Designing a nanobody against a DUF86 domain-containing protein

How does a binder grip a mostly helical surface where oily side chains lie among charged and polar ones? Covering the oily groups is favourable, but any polar group stripped of its water needs a new partner. That is the problem posed by our target, a DUF86 domain-containing protein from the TACK group.

Target sequence: MGLRDIDKEYVGKLIADINSTITEILSYTSSKPFEELSSVERYAVRYLLVTLAEALMALAIHLAKRVYNRAPETPIHALTILRDAGLLTIDECDELIKLLRLRNLLVHRYWVIDDEKIYNSIKRGFKAVYSFIEGLERLLGNV

Starting nanobody: DVQLQASGGGSVQAGGSLRLSCVASQNLSSFQYFGWYRQVPGSQRERVALIDPGGTDYAGSVEGRFTISRDNAKNSIYLQMNNLKPEDSAVYYCRAVARYSYWGQGTQVTVSS

Predicted complex (target, then binder):
């Protein structure tokens, strides 16, 4: 288990990109009700959620490999490695897994997407993502 | 550059109340979330409260006693702290998060028995 094996520049860029992506998602969903989102804005939110999930997947895989010396089989497996190591609580891990599953739907089964349900989920916030990033920042000594 | 100015700390007897304030140099709409954190010497910073568009969240040790709020017109975030305990003694920091994280300078809260 070696924090010295982390690519800190890569991790820092992923964190900044995650934060920017969430800020952009909220710029659409906090300014108006769902009924006022255009189809273009709804597609933008979908893409931003895919981008968010992919950055989280990359971060989780990187940490599992470089900090915990584990070779995850899937991004979800990487999250469970982080949970078992104490970086994520059970509830935080479950919420992040839901986000990765949503990404799979957005990419592979777009015809089942209910944008209103996505919008309502976004209104509940991204607390598990915030907690994950904060836990990582404490691990790196950046707080 | 984002600047956060925290104030409102002080000394109070157990059971008392304090209200912390944090003034941002930019509109609060520029940020995805805000938090109040506390730190005692020799320990890591602990988040005690968070506010985002979805609502608020609290550490279990302060739930029911602390309330985070925001005033967009004043670019300000507040922490109302009621029924204070000696265990709440710490330096309190506000935080604003966008692409990067920004911290206030801290304000000391001291709760005596």
């Amino acid at each position: 288990m070696g924090l010295r094996d982390i690519d800190k520049e890569y991790v820092g860029k992923l964190i900044a990109d995650i934060n920017s992506t969430i800020t952009e998602i909220l710029s659409y969903t906090s300014s108006k009700p769902f009924e006022e989102l255009s189809s273009v804005e709804r597609y933008a939110v979908r893409y931003l959620l895919v981008t968010l999930a992919e950055a989280l997947m990359a971060l989780a895989i990187h940490l599992a490999k470089r900090v915990y010396n584990r070779a995850p089989e899937t991004p979800i497996h990487a999250l469970t490695i982080l949970r078992d190591a104490g970086l994520l609580t059970i509830d935080e891990c479950d919420e992040l897994i839901k986000l990765l599953r949503l990404r799979n739907l957005l990419v592979h089964r777009y015809w089942v997407i209910d944008d209103e349900k996505i919008y309502n989920s976004i209104k509940r916030g991204f607390k598990a993502v915030y907690s994950f990033i904060e836990g990582l920042e404490r691990l790196l000594g950046n707080v | 550059d984002v600047q956060l100015q925290a104030s409102g700390g002080g000394s109070v007897q157990a059971g008392g109340s304090l209200r912390l304030s944090c003034v941002a140099s930019q509109n609060l709409s520029s940020f995805q979330y805000f938090g109040w954190y506390r730190q005692v010497p020799g320990s890591q910073r602990e988040r005690v409260a968070l506010i985002d568009p979805g609502g608020t969240d609290y550490a279990g040790s302060v739930e029911g006693r602390f309330t985070i709020s925001r005033d967009n017109a004043k670019n300000s975030i507040y922490l109302q702290m009621n029924n204070l305990k000696p265990e709440d003694s710490a330096v309190y920091y506000c935080r604003a998060v966008a692409r990067y994280s920004y911290w206030g300078q801290g304000t000391q809260v001291t709760v005596s028995s």

All structures and effects here are computed, not measured, and rest on assessing a predicted interface. Numbering is sequential along each chain and follows no antibody scheme.

The nanobody meets the target with its framework and three loops, CDR1, CDR2 and CDR3. Each design makes one substitution in the baseline, meaning the best binder so far.

What consequence does Arg99Gln, in CDR3, have for binding? Prediction: binding becomes weaker. The arginine forms a salt bridge with target Asp17 and hydrogen bonds with Asn19 and Ser20, whereas glutamine only grazes target Ala16. The binder also shifts, and its Gln32 loses its hydrogen bonds to target Asn19. A shorter, neutral side chain seems unable to anchor this polar patch, so Arg99 stays.

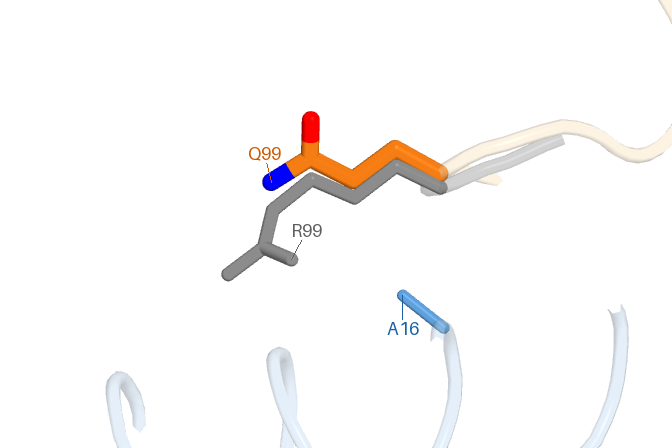
Arg99Gln near target Ala16, with the old binder laid onto the new pose, the old side chain gray, the new one orange and the target blue. Each close-up shows one of several predicted models, with close polar atoms joined by dashes; some don't hold up in repeat predictions, and the text doesn't count them.

How would you characterise the impact of Asp52Thr, in CDR2, on the bound state? Prediction: it is greatly destabilised. Threonine still rests against target Tyr130 but lacks aspartate's hydrogen bond to it. Binder Gln32 also leaves that ring, and binder Tyr33 loses its bond to target Glu134. The aspartate may help to align its neighbours, and it is kept.

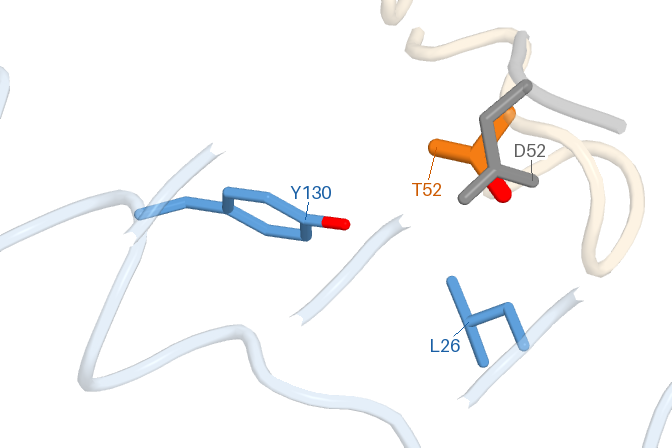
Asp52Thr with target Leu26 and Tyr130, the old binder laid onto the new pose.

How is binding affected by Tyr33Ile, in CDR1? Prediction: it isn't, really. Isoleucine gives up tyrosine's hydrogen bond to target Glu134, but keeps the contact with Tyr130 and adds Leu26. Next door, binder Gln32 trades its hold on target Asn19 and Ile22 for Thr23 and Leu26. New packing plausibly offsets the losses, and the baseline keeps its tyrosine.

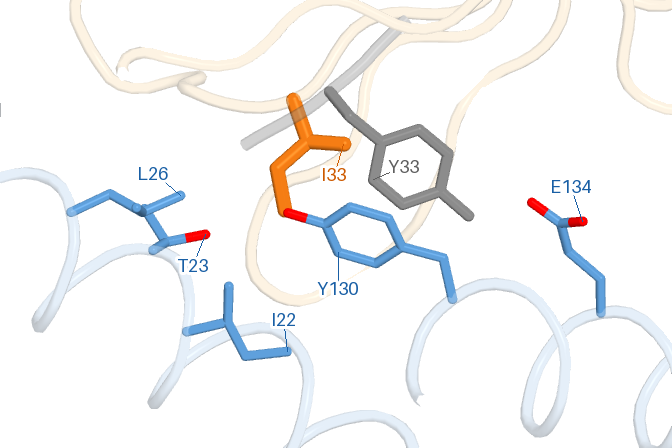
Tyr33Ile among target Leu26, Tyr130 and Glu134.

Does Asp57Trp, in CDR2, outperform the baseline in binding the target? Prediction: no, it underperforms badly. Both side chains lie against target Lys127, but only aspartate can complement its positive charge. Despite some new contacts elsewhere, binder Gln32 leaves target Ile22 and Tyr130, and binder Tyr33 loses its bond to target Glu134. Lost charge, added bulk or both may be responsible.

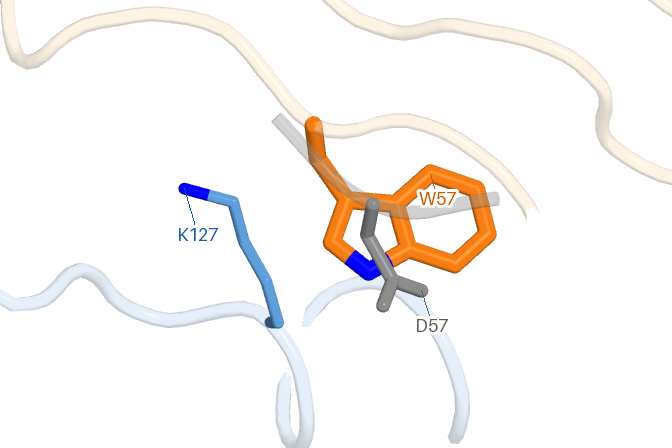
Asp57Trp beside target Lys127.

True or false: Pro53Asp, in CDR2, costs the nanobody some of its binding? Prediction: true, and the loss is large. Proline sits against target Leu26, and aspartate exchanges that contact for a hydrogen bond to target Ser30. The new bond probably cannot repay the cost of putting a charge where a nonpolar ring meets a leucine. Proline stays.

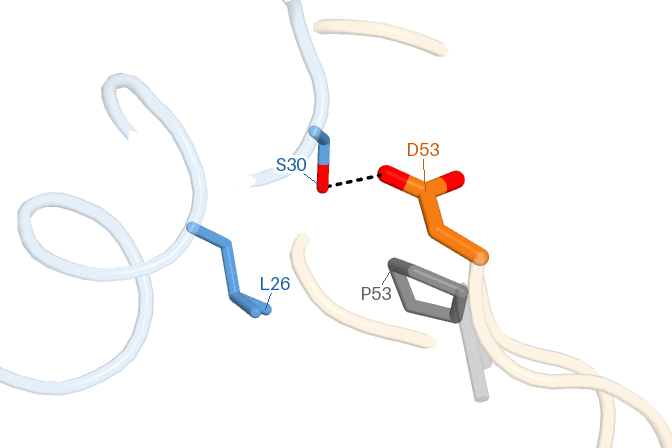
Pro53Asp with target Leu26 and Ser30.

Imagine a binder that differs from the baseline only by Gln32Thr, in CDR1. How does its affinity compare? Prediction: it is roughly unchanged. Glutamine hydrogen-bonds to target Asn19 and touches Ile22 and Tyr130. Threonine keeps Ile22 and both touches and bonds to target Thr23, while a few contacts change elsewhere. One polar arrangement appears about as useful as the other, and the baseline stands.

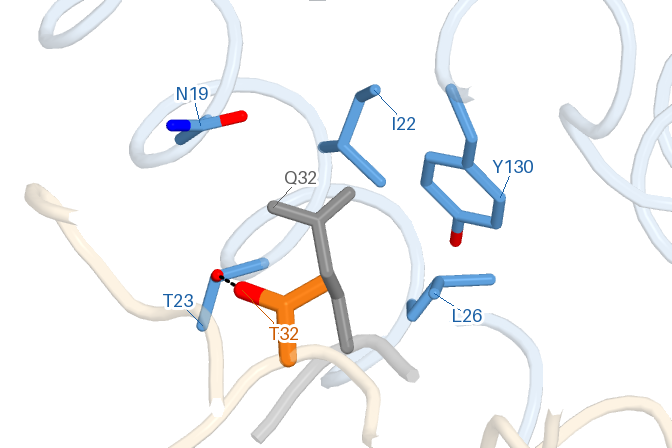
Gln32Thr among target Asn19, Ile22, Thr23 and Tyr130.

What does Gln32Leu, at the same position, do to binding? Prediction: binding becomes stronger. Leucine cannot make glutamine's hydrogen bonds to target Asn19, but it nestles against Asn19, Ile22, Thr23 and Tyr130 together. An amide must give up bonds to water before bonding to a protein, so a hydrocarbon of similar size may be the better bargain in this partly oily patch. Leu32 joins the baseline.

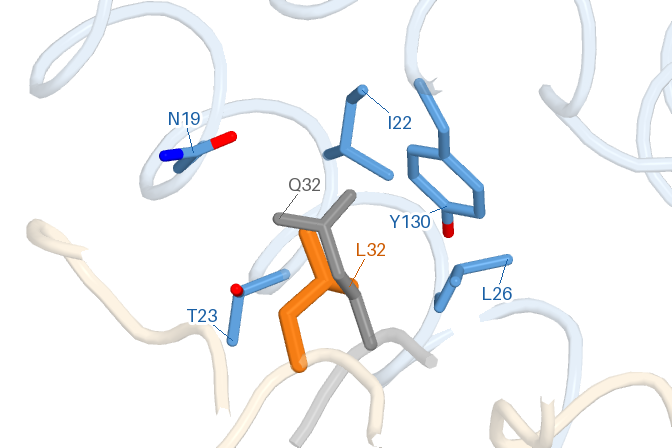
Gln32Leu among target Asn19, Ile22, Thr23 and Tyr130.

What is the impact of Tyr100Asn, in CDR3, on the bound state? Prediction: it is essentially unaltered. Tyrosine leans on target Ala16, while asparagine finds no lasting partner, and a backbone hydrogen bond between binder Arg99 and target Asn19 also goes. These contacts seem to contribute little, but with nothing gained, Tyr100 remains.

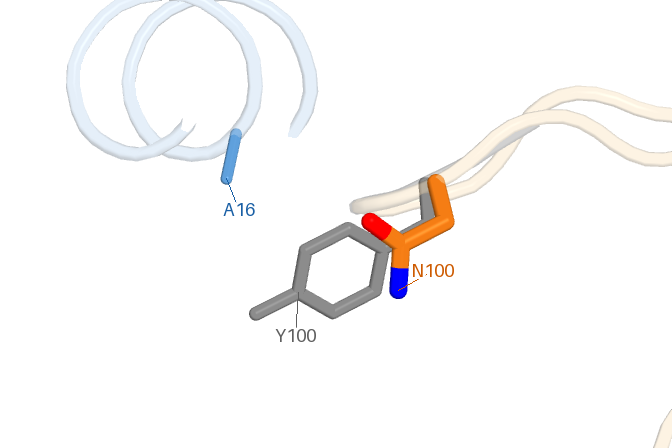
Tyr100Asn near target Ala16.

How does Ser101Asp, in CDR3, affect binding? Prediction: very negatively. Serine only brushes target Glu137, but aspartate puts a negative charge close to that acidic side chain. The backbone bond between binder Arg99 and target Asn19 disappears too, yet the previous design tolerates that loss, so repulsion is the likelier cause. Serine stays.

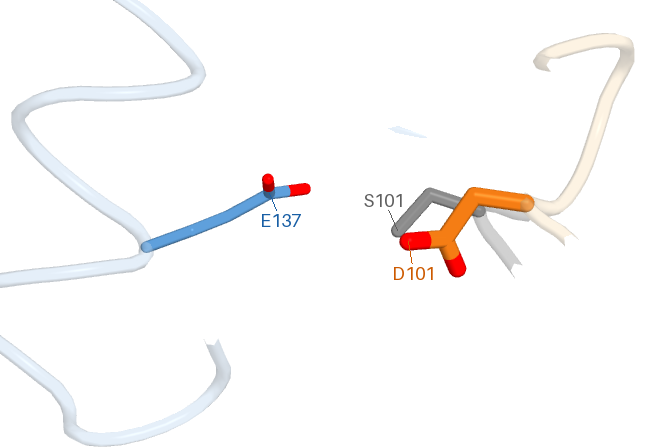
Ser101Asp beside target Glu137.

Is it fair to say that Arg99Tyr binds better than the baseline? Prediction: no, it binds less well. Tyrosine preserves the packing against target Ala16 but loses the salt bridge to Asp17 and the hydrogen bonds to Asn19 and Ser20. Taken with the glutamine design, this suggests that size alone cannot replace arginine's charge and hydrogen bonding.

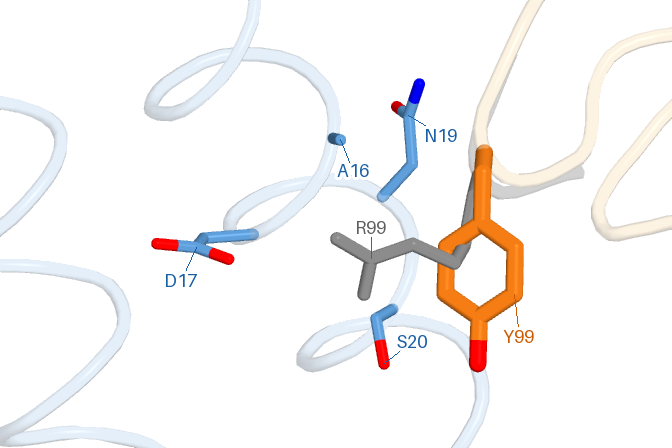
Arg99Tyr with target Ala16, Asp17, Asn19 and Ser20.

True or false: Leu50Lys, in CDR2, sacrifices binding? Prediction: true, a great deal is lost. Leucine lies against the ring of target Tyr130. With lysine, the nanobody cannot be placed reliably, so its new contacts are unknown. Burying a positive charge here, near target Lys127, is a plausible difficulty. The baseline keeps Leu50.

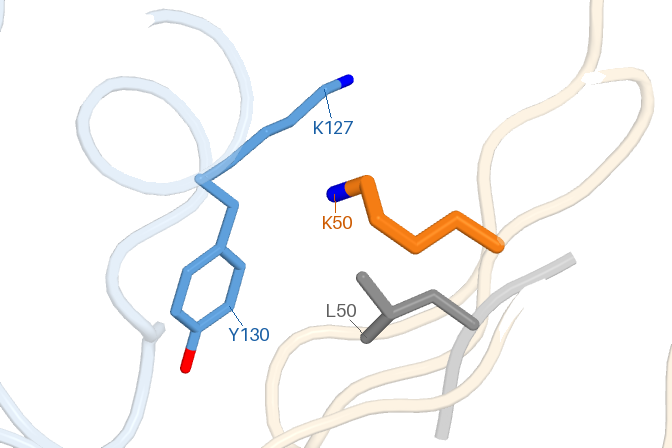
Leu50Lys with target Lys127 and Tyr130.

Suppose the only change from the baseline is Tyr33Arg. What happens to affinity? Prediction: it stays comparable. Arginine still lies against target Tyr130 and hydrogen-bonds to Asn19 in place of Glu134, although binder Leu32 slips off Tyr130. As with isoleucine, contact between position 33 and the target's ring may matter more than the particular hydrogen bond. The substitution is not carried forward.

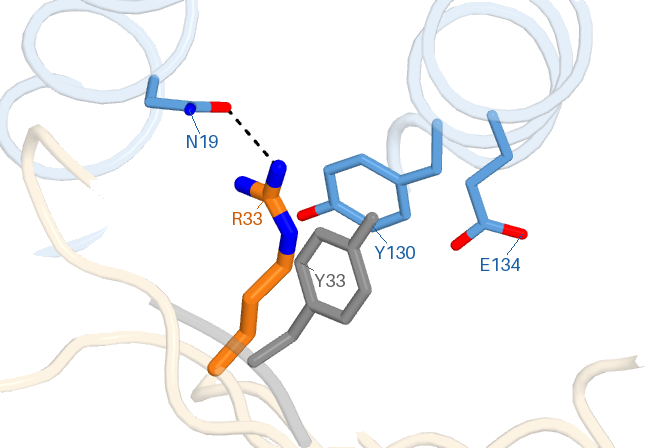
Tyr33Arg with target Asn19, Tyr130 and Glu134.

What consequence does Gly54Leu, in CDR2, have for binding? Prediction: binding strengthens. Glycine, having no side chain, scarcely reaches target Ser30. Leucine extends to target Leu26 and Lys123, whose long carbon stem can also serve as a packing surface. The added cover apparently outweighs a lost hydrogen bond between binder Arg47 and target Ser131. The baseline now carries both Leu32 and Leu54.

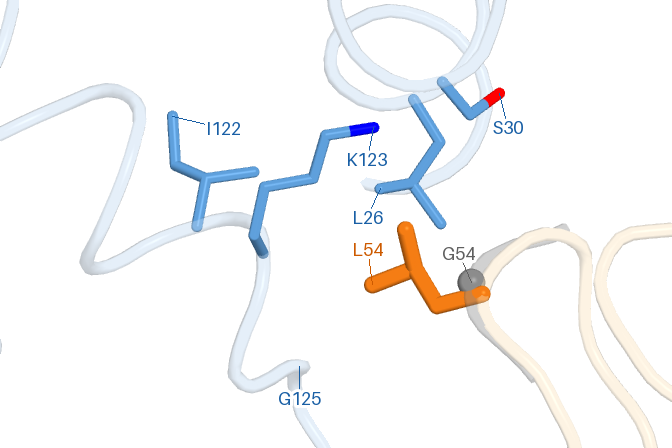
Gly54Leu among target Leu26, Ser30, Ile122 and Lys123.

How would you describe the effect of Asp52Gly on the bound state? Prediction: it is severely destabilised. Glycine removes the side chain that touches and hydrogen-bonds to target Tyr130, and no dependable arrangement of the complex emerges. Losing that bond is a reasonable explanation, as with threonine, though there are no new contacts to check it against. Asp52 stays.

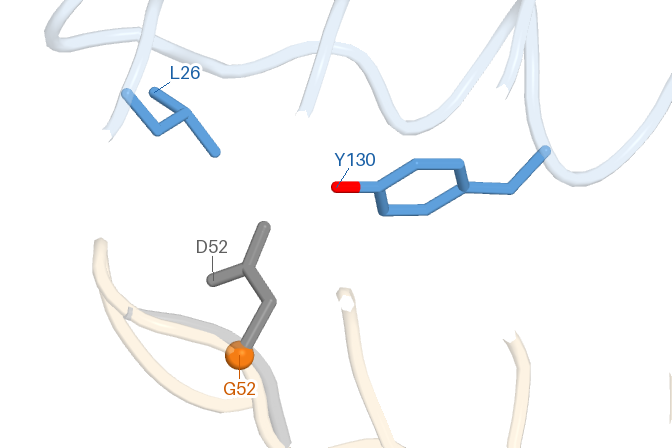
Asp52Gly laid onto the earlier pose, with target Leu26 and Tyr130.

How does binding respond to Tyr33Gly? Prediction: very poorly. Tyrosine contacts target Tyr130 and Glu134, but with glycine the binder's placement becomes uncertain. Isoleucine and arginine are both tolerated and both reach Tyr130, so we can infer that this position needs a substantial side chain, with some freedom in its chemistry. Tyrosine is retained.

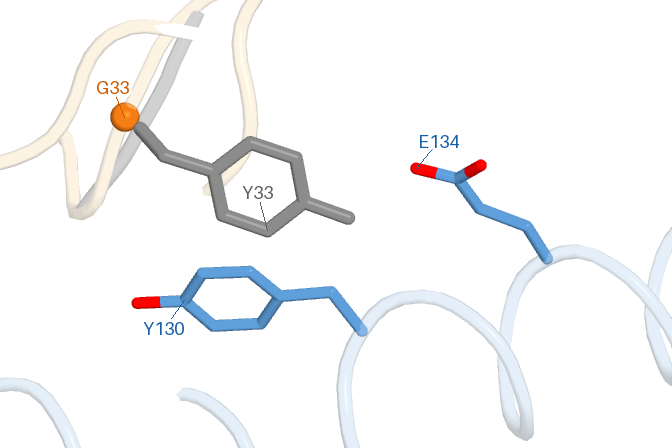
Tyr33Gly laid onto the earlier pose, with target Tyr130 and Glu134.

Would you say that Ala98Gln, in CDR3, outperforms the baseline? Prediction: no, binding is on par. Alanine's backbone hydrogen bond with target Asn19 gives way to a glancing contact, while binder Ser101 gains a hydrogen bond to target Glu137. The two changes may roughly cancel, and alanine stays.

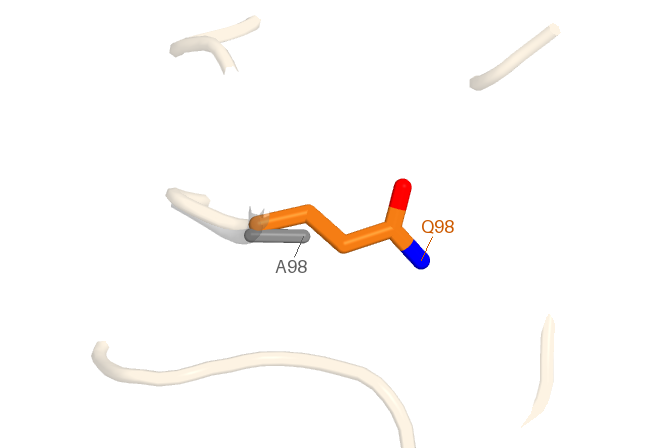
A close view of Ala98Gln in the binder.

True or false: Val97Phe, in CDR3, costs binding? Prediction: true, and heavily. Valine hardly meets target Asn19, whereas phenylalanine presses against Ile15, Asn19 and Ile133. However, binder Arg99 loses its salt bridge to target Asp17 and its bonds to Asn19 and Ser20. The ring seems to win its packing at the expense of the loop's polar anchor, and it is not kept.

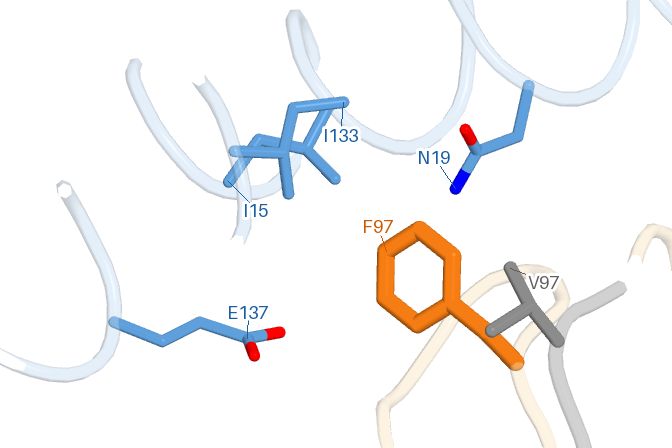
Val97Phe among target Ile15, Asn19, Ile133 and Glu137.

Picture the baseline with Asp52Asn as its only difference. How does affinity compare? Prediction: it is much lower. Asparagine has nearly the shape of aspartate, yet it loses the hydrogen bond to target Tyr130 and only skims that residue. Binder Leu32 and Leu50 also leave the ring, and binder Pro53 leaves target Leu26. A charged carboxylate accepts hydrogen bonds more strongly than an amide, which may explain why shape is not enough. Aspartate stays.

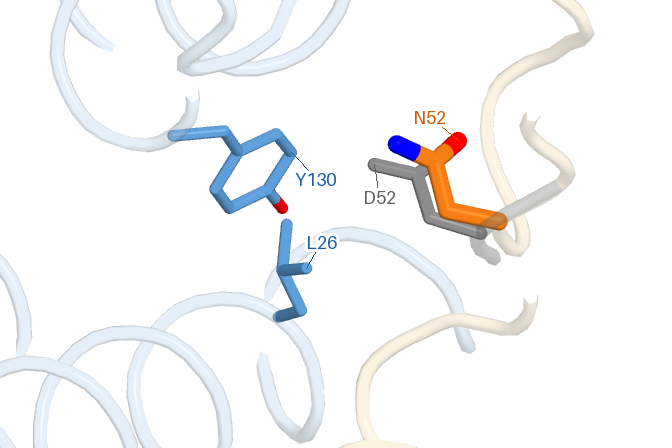
Asp52Asn with target Leu26 and Tyr130.

The best design overall combines Gln32Leu and Gly54Leu. Its interface is modelled with confidence, and it is predicted to bind far better than the starting nanobody.

Final sequence: DVQLQASGGGSVQAGGSLRLSCVASQNLSSFLYFGWYRQVPGSQRERVALIDPLGTDYAGSVEGRFTISRDNAKNSIYLQMNNLKPEDSAVYYCRAVARYSYWGQGTQVTVSS

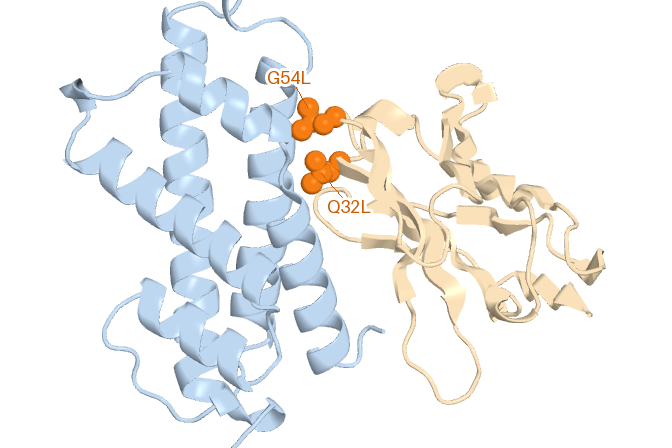
The whole final complex, with the target pale blue, the binder pale orange and the side chains that differ from the start as orange spheres.

So what does this target want from a binder? The predictions favour close packing around target Tyr130, with binder Asp52 supplying a hydrogen bond, Leu50 a nonpolar surface and position 33 a side chain large enough to reach the ring. Nearby, they favour nonpolar cover: binder Leu32 over target Ile22, and binder Pro53 and Leu54 over target Leu26.

Around that core they favour matched charges, with binder Arg99 facing target Asp17 and binder Asp57 facing target Lys127. Binder Tyr37, Arg47 and Arg95 also engage target Glu134, though no substitution tests them. Binder positions 98 and 100 appear more forgiving.

The changes to avoid, on these predictions, are replacing Asp52 even with a close relative, glycine at 33, lysine at 50, an acid at 53 or 101, a neutral residue at 99, and a bulky aromatic ring at 57 or 97.